# Shaping a minibinder against a bacterial VOC family protein

The surface this binder covers on its target, a bacterial VOC family protein, centers on a short helix with the loops and strands beside it. Small alanines and glycines leave the middle of the patch fairly open, while aspartate, glutamate and arginine side chains put charge around it. The binder is a 63-residue minibinder with two helices.

Target sequence: MAKAKSHVPEGFQTVVPYFHVDGATRFLAFLRDAFGATETYRSVTPEGKIMHASARIGDSMIEVSDATQQWRAMASAIHLYVPDTDAAYARALGAGATTLYEPADMFYGERSAGVTDPFGNKWYIATHVEDIPPAEMESRQKEFARKQSQQGQQQ

Starting binder: SEAEEEIEELIKRLKRLARVFERLAKKAKDGKNKKRDKEVEEAIIEVMEALLRRMKKVLKKRV

Structure prediction before any mutation:
């Protein structure tokens, strides 16, 4: 019997998002079309429900199961770093997601967009575009808060 | 049928993409667009092209 080479299986990372959804087969197709996910494993019940599946998005493995009475469907929020936020946002819409917020440049050095997928999960899609020293970040946060206070006063 | 359901879904997605594109186009018409909005428009067009190609493939399976 060969002992494990690592406490983390090959292809996995320490923290692994796990999704319980109604329609896991459709969810895996969404992940493929929206974010280029590559399915790595699938086990199914005789009725064709996903008991367990895994797929890779970028450098990270995620896991998926069809919801059951014991493990009900739940919505998750995922911050997803990609090379091109605009392209990923468009692909997510094409895969069936809807806009939470359109792509924008954020004061904290990211280009970000938000979508809600057909299963209720929120995806905060981002591309890190600027490394900002802590002191400058604090300055930007103060300026952002000031602008938001002035805009809110119109309402 | 499965093909009809797929076509209906693709149409729904195309409609959503078109509405996003329309909002960006109105922003440009009003002089409020940002330079990065053009990149979003281009990305949307590429996805719409892919969906149309997929729709053509579905239709060929019925002919």
């Amino acid at each position: 019997m060969a002992k494990a080479k690592s406490h983390v299986p090959e292809g996995f990372q320490t923290v692994v998002p796990y999704f319980h959804v109604d329609g896991a087969t459709r969810f895996l197709a969404f992940l493929r079309d929206a974010f280029g996910a590559t399915e790595t494993y699938r086990s199914v019940t005789p009725e064709g429900k996903i008991m367990h599946a895994s797929a890779r998005i970028g450098d990270s493995m995620i896991e998926v199961s069809d919801a059951t009475q014991q493990w009900r469907a739940m919505a998750s929020a995922i911050h997803l770093y990609v090379p091109d936020t605009d392209a990923a946002y468009a692909r997510a819409l094409g895969a069936g997601a809807t806009t939470l917020y359109e792509p924008a440049d954020m004061f904290y050095g990211e280009r970000s967009a938000g979508v809600t997928d057909p299963f209720g999960n929120k995806w905060y899609i981002a591309t890190h575009v600027e490394d900002i020293p802590p002191a400058e970040m604090e300055s930007r946060q103060k300026e952002f808060a000031r602008k938001q206070s002035q805009q809110g006063q119109q309402q | 049928s499965e093909a009809e359901e797929e076509i209906e879904e693709l149409i729904k997605r195309l409609k959503r993409l078109a509405r996003v594109f329309e909002r960006l186009a109105k922003k440009a018409k009003d002089g409020k667009n940002k330079k990065r909005d053009k990149e979003v428009e281009e990305a949307i067009i590429e996805v719409m092209e892919a969906l149309l190609r997929r729709m053509k493939k579905v239709l060929k399976k019925r002919v």

All structures here are computed, so every effect on binding is a prediction and not a measurement.

At the start, the binder's first helix runs along one side of the site. Its R13 hydrogen-bonds to the backbone of target G94 and A95, R16 rests on target T98, L17 meets target L93, and R23 forms a salt bridge with target E102. On the second helix, V40 lies against target D86, Y89 and P103, and V47 against target A90 and R91. Binder R36 and R54 pair with target D105 and D33, respectively.

Each variant is made from the best design so far and compared with it. Mutations always refer to the binder.

## The target helix and its flanking charges

The first variant is I44A/V47I, and its predicted affinity is much lower. Both positions are on the second helix, where I44 grazes target A90 and V47 sits against A90 and R91. The variant cannot be placed reliably on the target, so its contacts are unknown. Cutting isoleucine down to alanine may remove support within the binder, but the pair does not separate that effect from the added bulk at 47.

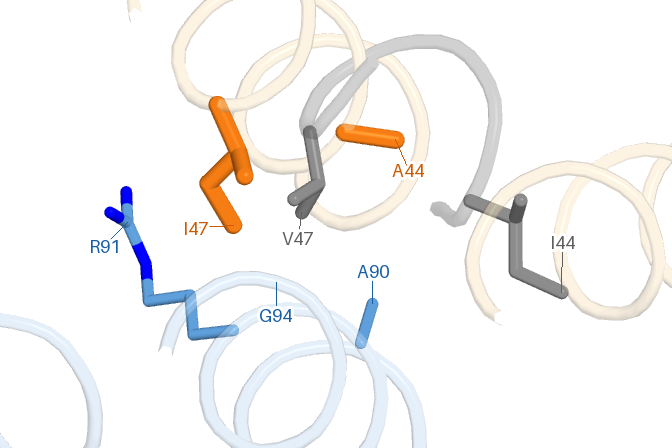
I44A and V47I near target A90, R91 and G94, with old side chains in gray, new ones in orange and target residues in blue. The close-ups each come from a single predicted structure, whose polar contacts are dashed; a bond that most other predictions lack is treated as absent in the text.

L51F/R54N, farther along the same helix, lowers predicted affinity. Binder L51 only brushes target G94, while R54 pairs with target D33. Neutral asparagine cannot keep that salt bridge, and phenylalanine needs more room than leucine. Either could matter, as the modeled pose is too uncertain to read.

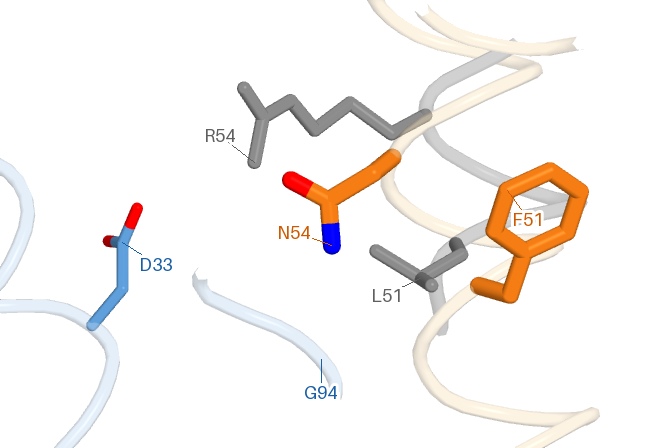
L51F and R54N near target D33 and G94, with the variant laid onto the earlier pose.

With R23N/L51A, predicted affinity is far lower. On the first helix, asparagine lacks the reach and charge that let R23 pair with target E102. On the second, alanine removes most of the leucine near target G94. Again no dependable pose emerges, so the lost salt bridge is only a plausible cause. The starting design remains the best so far.

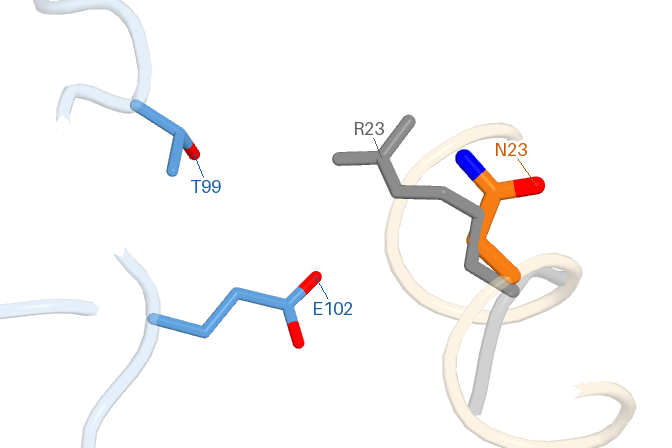
R23N near target T99 and E102, with the variant laid onto the earlier pose.

## The second helix over D86, A87 and A90

A43L/V58L has higher predicted affinity. Binder A43 hardly reaches target D86, A87 and A90, whereas leucine extends far enough to nestle against D86 and A87. Position 58, near the end of the second helix, has no lasting target contact with either side chain, and binder V47 loses its hold on target R91. Leucine filling the space over a small target alanine is the likeliest source of the gain, although it is not tested alone. Both mutations are carried forward.

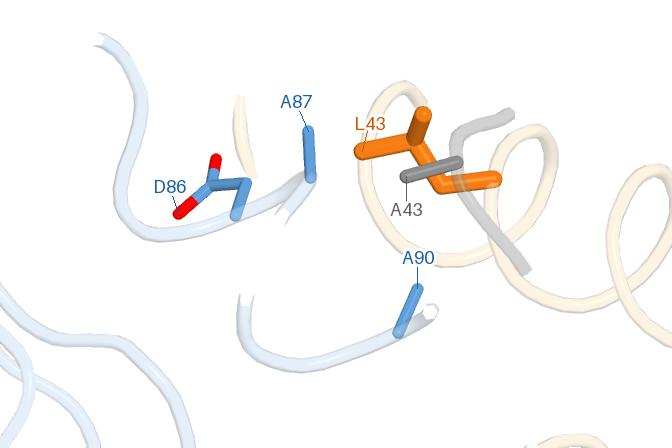
A43L beside target D86, A87 and A90.

Next comes V40T/E42K, for which predicted affinity is higher again. Binder V40 presses on target D86, and threonine touches it only lightly. Position 42 stays clear of the target before and after. The contacts do not explain the gain, though a hydroxyl may be a better neighbor for aspartate than a methyl group, and lysine makes the binder more positive near an acidic patch. This variant becomes the best design so far.

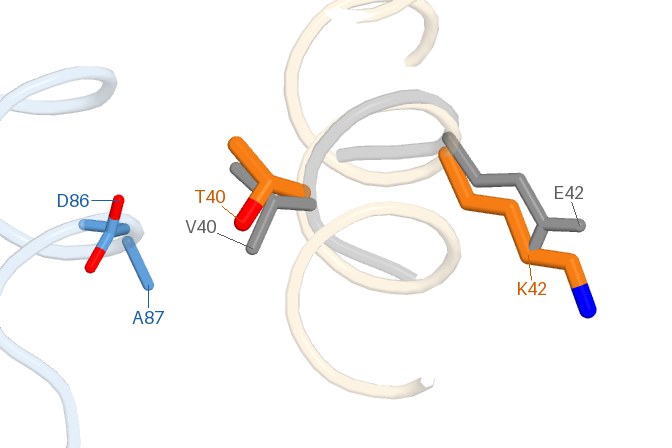
V40T and E42K near target D86 and A87, with the old binder laid onto the new pose.

A3I/V47I also gives higher predicted affinity. Position 3, at the start of the first helix, makes no steady contact with the target in either form. V47 by now merely skims target G94, and isoleucine, one carbon larger, settles against target A90 and R91. Arginine has a hydrocarbon stem that can support this kind of nonpolar contact. Both mutations are kept.

V47I also appears in the first variant, which suggests that I44A or the earlier background accounts for that loss. A mutation should not be dismissed on the evidence of one pairing.

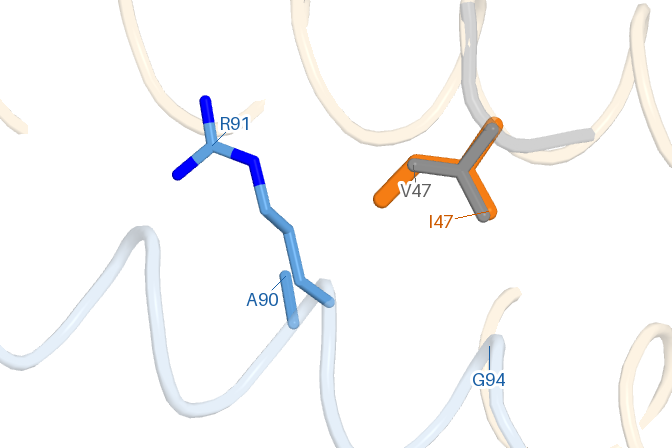
V47I beside target A90, R91 and G94.

## The rim near D86 and R111

Predicted affinity is lower for L24Y/V63Q. Binder L24, on the first helix, has no regular contact with the target, while tyrosine reaches D86 with a hydrogen bond. Position 63, in the binder's tail, stays away in both forms. Binder V20 and T40 gain contact with target Y89 and D86, respectively, but binder K27 comes near the like charge of target R111. That repulsion may offset the new contacts.

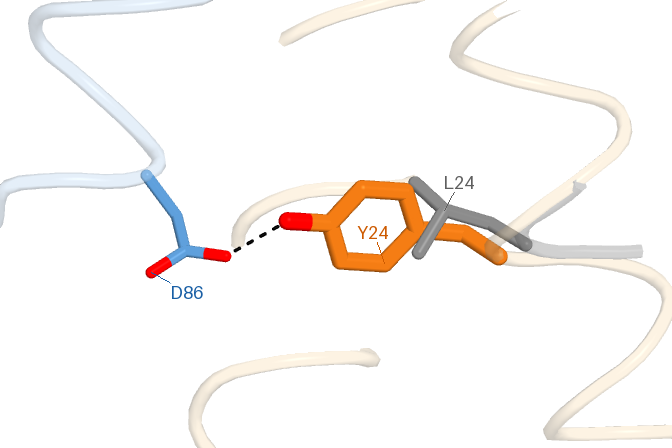
L24Y beside target D86.

L24Y/K26E leaves predicted affinity about the same. Y24 hydrogen-bonds to target D86 and also leans on it, as does binder T40. Position 26, on the first helix, holds no contact as lysine or glutamate. Binder K27 again approaches target R111, while an unfavorable approach between binder E39 and target D84 disappears. These effects may roughly cancel, and the variant is not adopted.

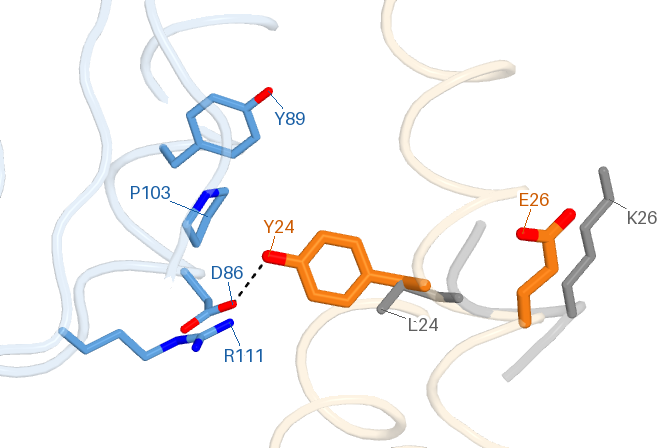
L24Y and K26E, shown with target D86, Y89, P103 and R111.

For L24Y/R54K, predicted affinity is lower. The hydrogen bond from Y24 to target D86 returns, along with the contacts of binder V20 and T40 and the closeness of K27 to target R111. R54 has already lost its salt bridge in the best design so far, and lysine makes no steady contact either.

Across these pairings, the tyrosine consistently forms its hydrogen bond and never brings a predicted gain. A bond to an exposed aspartate must compete with water, so it may be worth little. L24 stays.

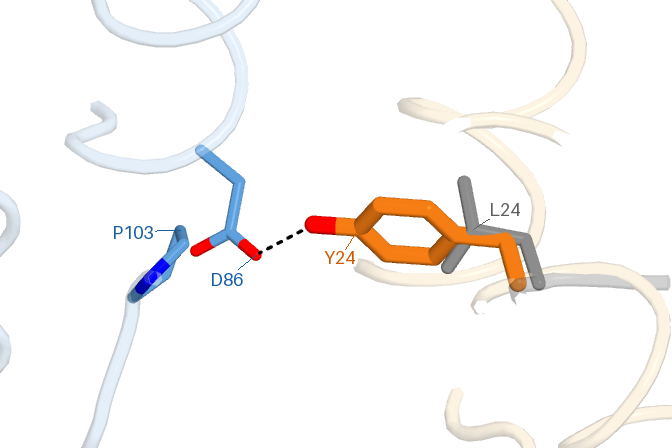
L24Y near target D86 and P103.

## The center of the patch and the E102 edge

R23H/L43S has much lower predicted affinity. Binder R23 lies against target E102 and forms a salt bridge with it, while L43 now covers target A87 and R91. Neither histidine nor serine keeps a steady contact. Binder I47 also slips off target A90, and new contacts from binder R16 to target L93 and from binder I44 to A90 evidently do not compensate. Shortening both side chains probably removes useful contact on each helix at once.

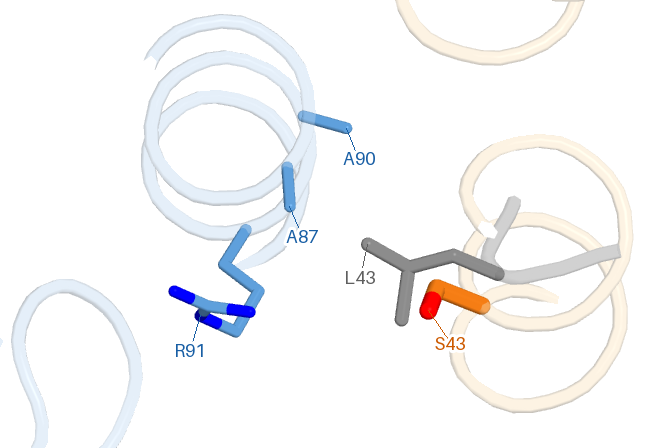
L43S beside target A87, A90 and R91.

V20I/L43W likewise yields far lower predicted affinity. Binder V20, on the first helix, lightly touches target Y89 and L93, and L43 lies on target A87 and R91. The variant has no trustworthy pose. Tryptophan may be too large to fit between the two proteins at 43, although a contribution from I20 cannot be excluded.

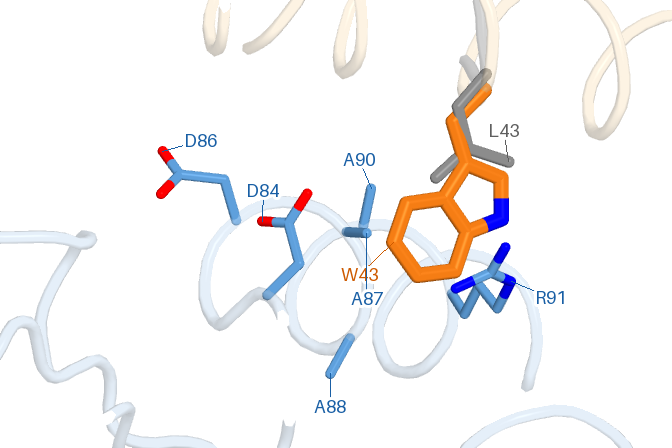
L43W among target D84, D86, A87, A88, A90 and R91, with the variant laid onto the earlier pose.

With V20W/I47E, predicted affinity is lower. Tryptophan turns the light touch at 20 into broad contact with target Y89, A90, E102 and P103. Glutamate at 47 still lies on target A90 and R91 and adds G94, but forms no salt bridge with R91. Binder L17 meets target L93, T40 hydrogen-bonds to target D86, and L43 shifts from target R91 toward D86.

The interface looks richer, yet an unpaired charge now covers a largely nonpolar spot. The cost of stripping water from that glutamate may outweigh the added contact.

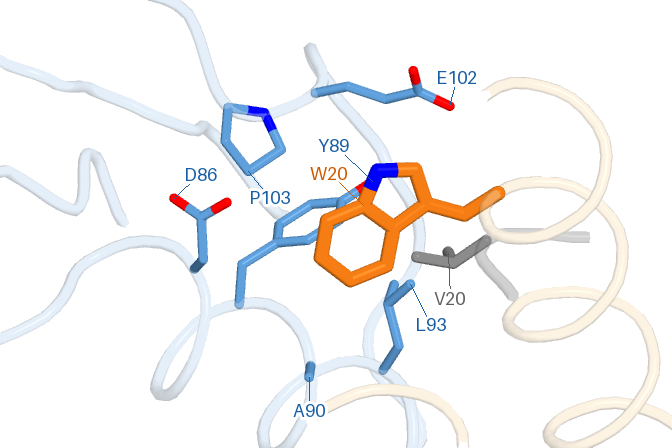
W20 of the V20W mutation among target D86, Y89, A90, L93, E102 and P103.

T40V/I45V comes out with lower predicted affinity. Restoring valine at 40 restores the closer contact with target D86, while position 45, also on the second helix, stays off the target. Binder R16 loses contact with target T98. Together with V40T/E42K, this hints that threonine suits the aspartate better, though both comparisons include another mutation.

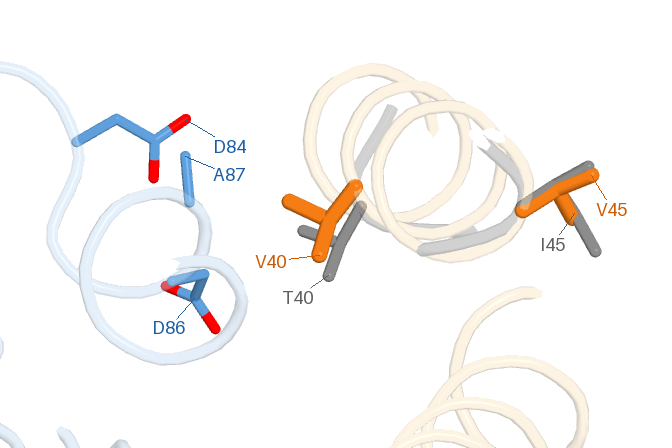
T40V and I45V near target D84, D86 and A87.

## The ends of the target helix

Predicted affinity is much lower with R36D/I47Y. In the best design so far, binder R36, early in the second helix, forms a salt bridge with target D86 and lies against both D86 and R111, despite sharing the latter's charge. Aspartate would put a negative charge beside D86, and tyrosine may overfill the place of I47 on target A90 and R91. Both explanations are tentative, because the variant's placement is uncertain.

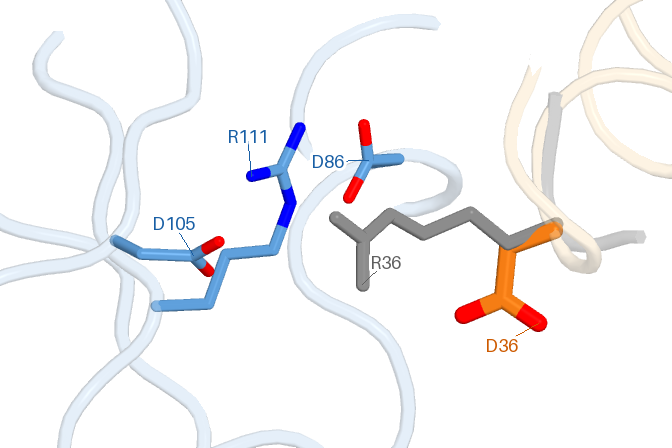
R36D near target D86, D105 and R111, with the variant laid onto the earlier pose.

R13K/R23Q results in lower predicted affinity. Binder R13 hydrogen-bonds to the backbone of target G94 and rests on A95 and G96. Lysine touches G94 and G96 but loses the hydrogen bond. At 23, glutamine trades the salt bridge with target E102 for a neutral hydrogen bond. Both replacements stay in contact, so the loss suggests that arginine's particular shape or charge matters at one or both sites.

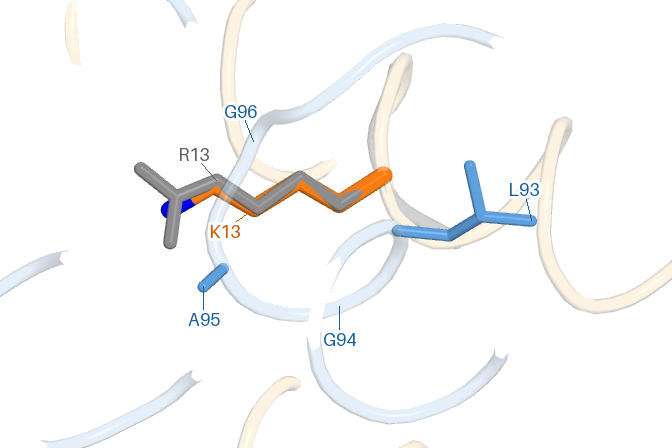
R13K beside target L93, G94, A95 and G96.

For R36K/L43Y, predicted affinity is far lower. Lysine stays against target R111 but moves the salt bridge from target D86 to D84. Tyrosine hydrogen-bonds to D84 and lies on D84, D86 and A87, giving up leucine's contact with target R91. Binder V20 also gains contact with target Y89. These contacts do not readily explain so large a drop, but the D84 interactions may be poor substitutes for the ones they replace.

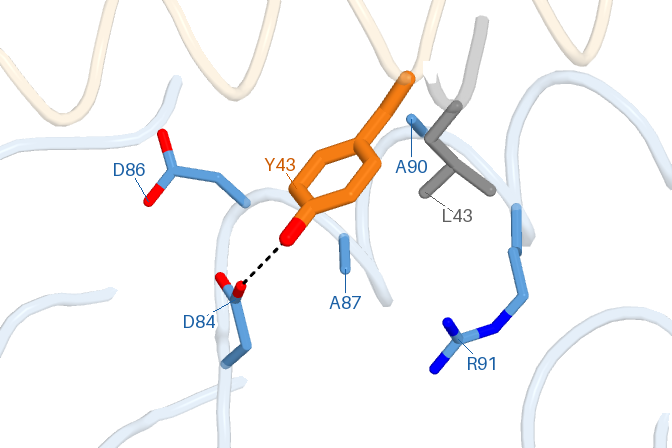
L43Y among target D84, D86, A87, A90 and R91.

E9D/R13F, on the first helix, has much lower predicted affinity. Binder E9 only grazes target G96, whereas R13 bonds to the backbone of target G94, where the helix ends and carbonyl oxygens tend to be exposed. Phenylalanine cannot donate that hydrogen bond, and aspartate favors helices less than glutamate. With no reliable pose, the two effects cannot be separated.

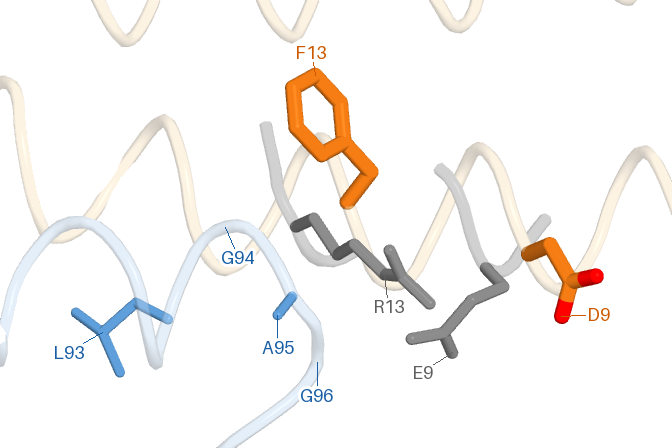
E9D and R13F near target L93, G94, A95 and G96, with the variant laid onto the earlier pose.

## What this surface asks of a binder

The best design overall carries A3I/V40T/E42K/A43L/V47I/V58L. Its predicted affinity is much higher than that of the starting design, and its interface is modeled with confidence.

Final binder: SEIEEEIEELIKRLKRLARVFERLAKKAKDGKNKKRDKETEKLIIEIMEALLRRMKKLLKKRV

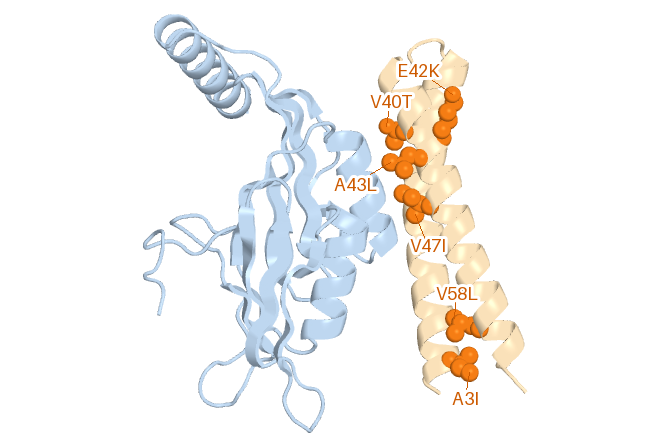
The final complex, with the target in pale blue, the binder in pale orange and side chains that differ from the start as orange spheres.

The predictions favor medium-sized, branched nonpolar side chains over the target helix: leucine at binder position 43 on target A87 and R91, and isoleucine at 47 on target A90 and R91. Variants with serine at 43, glutamate at 47 or an aromatic ring at either position all have lower predicted affinity.

Around that center, they favor arginine at binder position 13 for the backbone of target G94, at 23 for target E102 and at 36 for target D86. Even the variants with lysine at 13 or 36 fare worse. Binder R16 and L17 add contact with target T98 and G94. Threonine appears preferable to valine at 40, and I44 seems worth keeping. Because the mutations come in pairs, each of these preferences is an inference, and the roles of I3, K42 and L58 remain unexplained.

The models argue against shortening the arginines, crowding the center, covering it with an unpaired charge, or adding a rim hydrogen bond that comes with like charges drawing together. On this target, the chemistry and fit of a contact appear to matter more than simply touching more surface.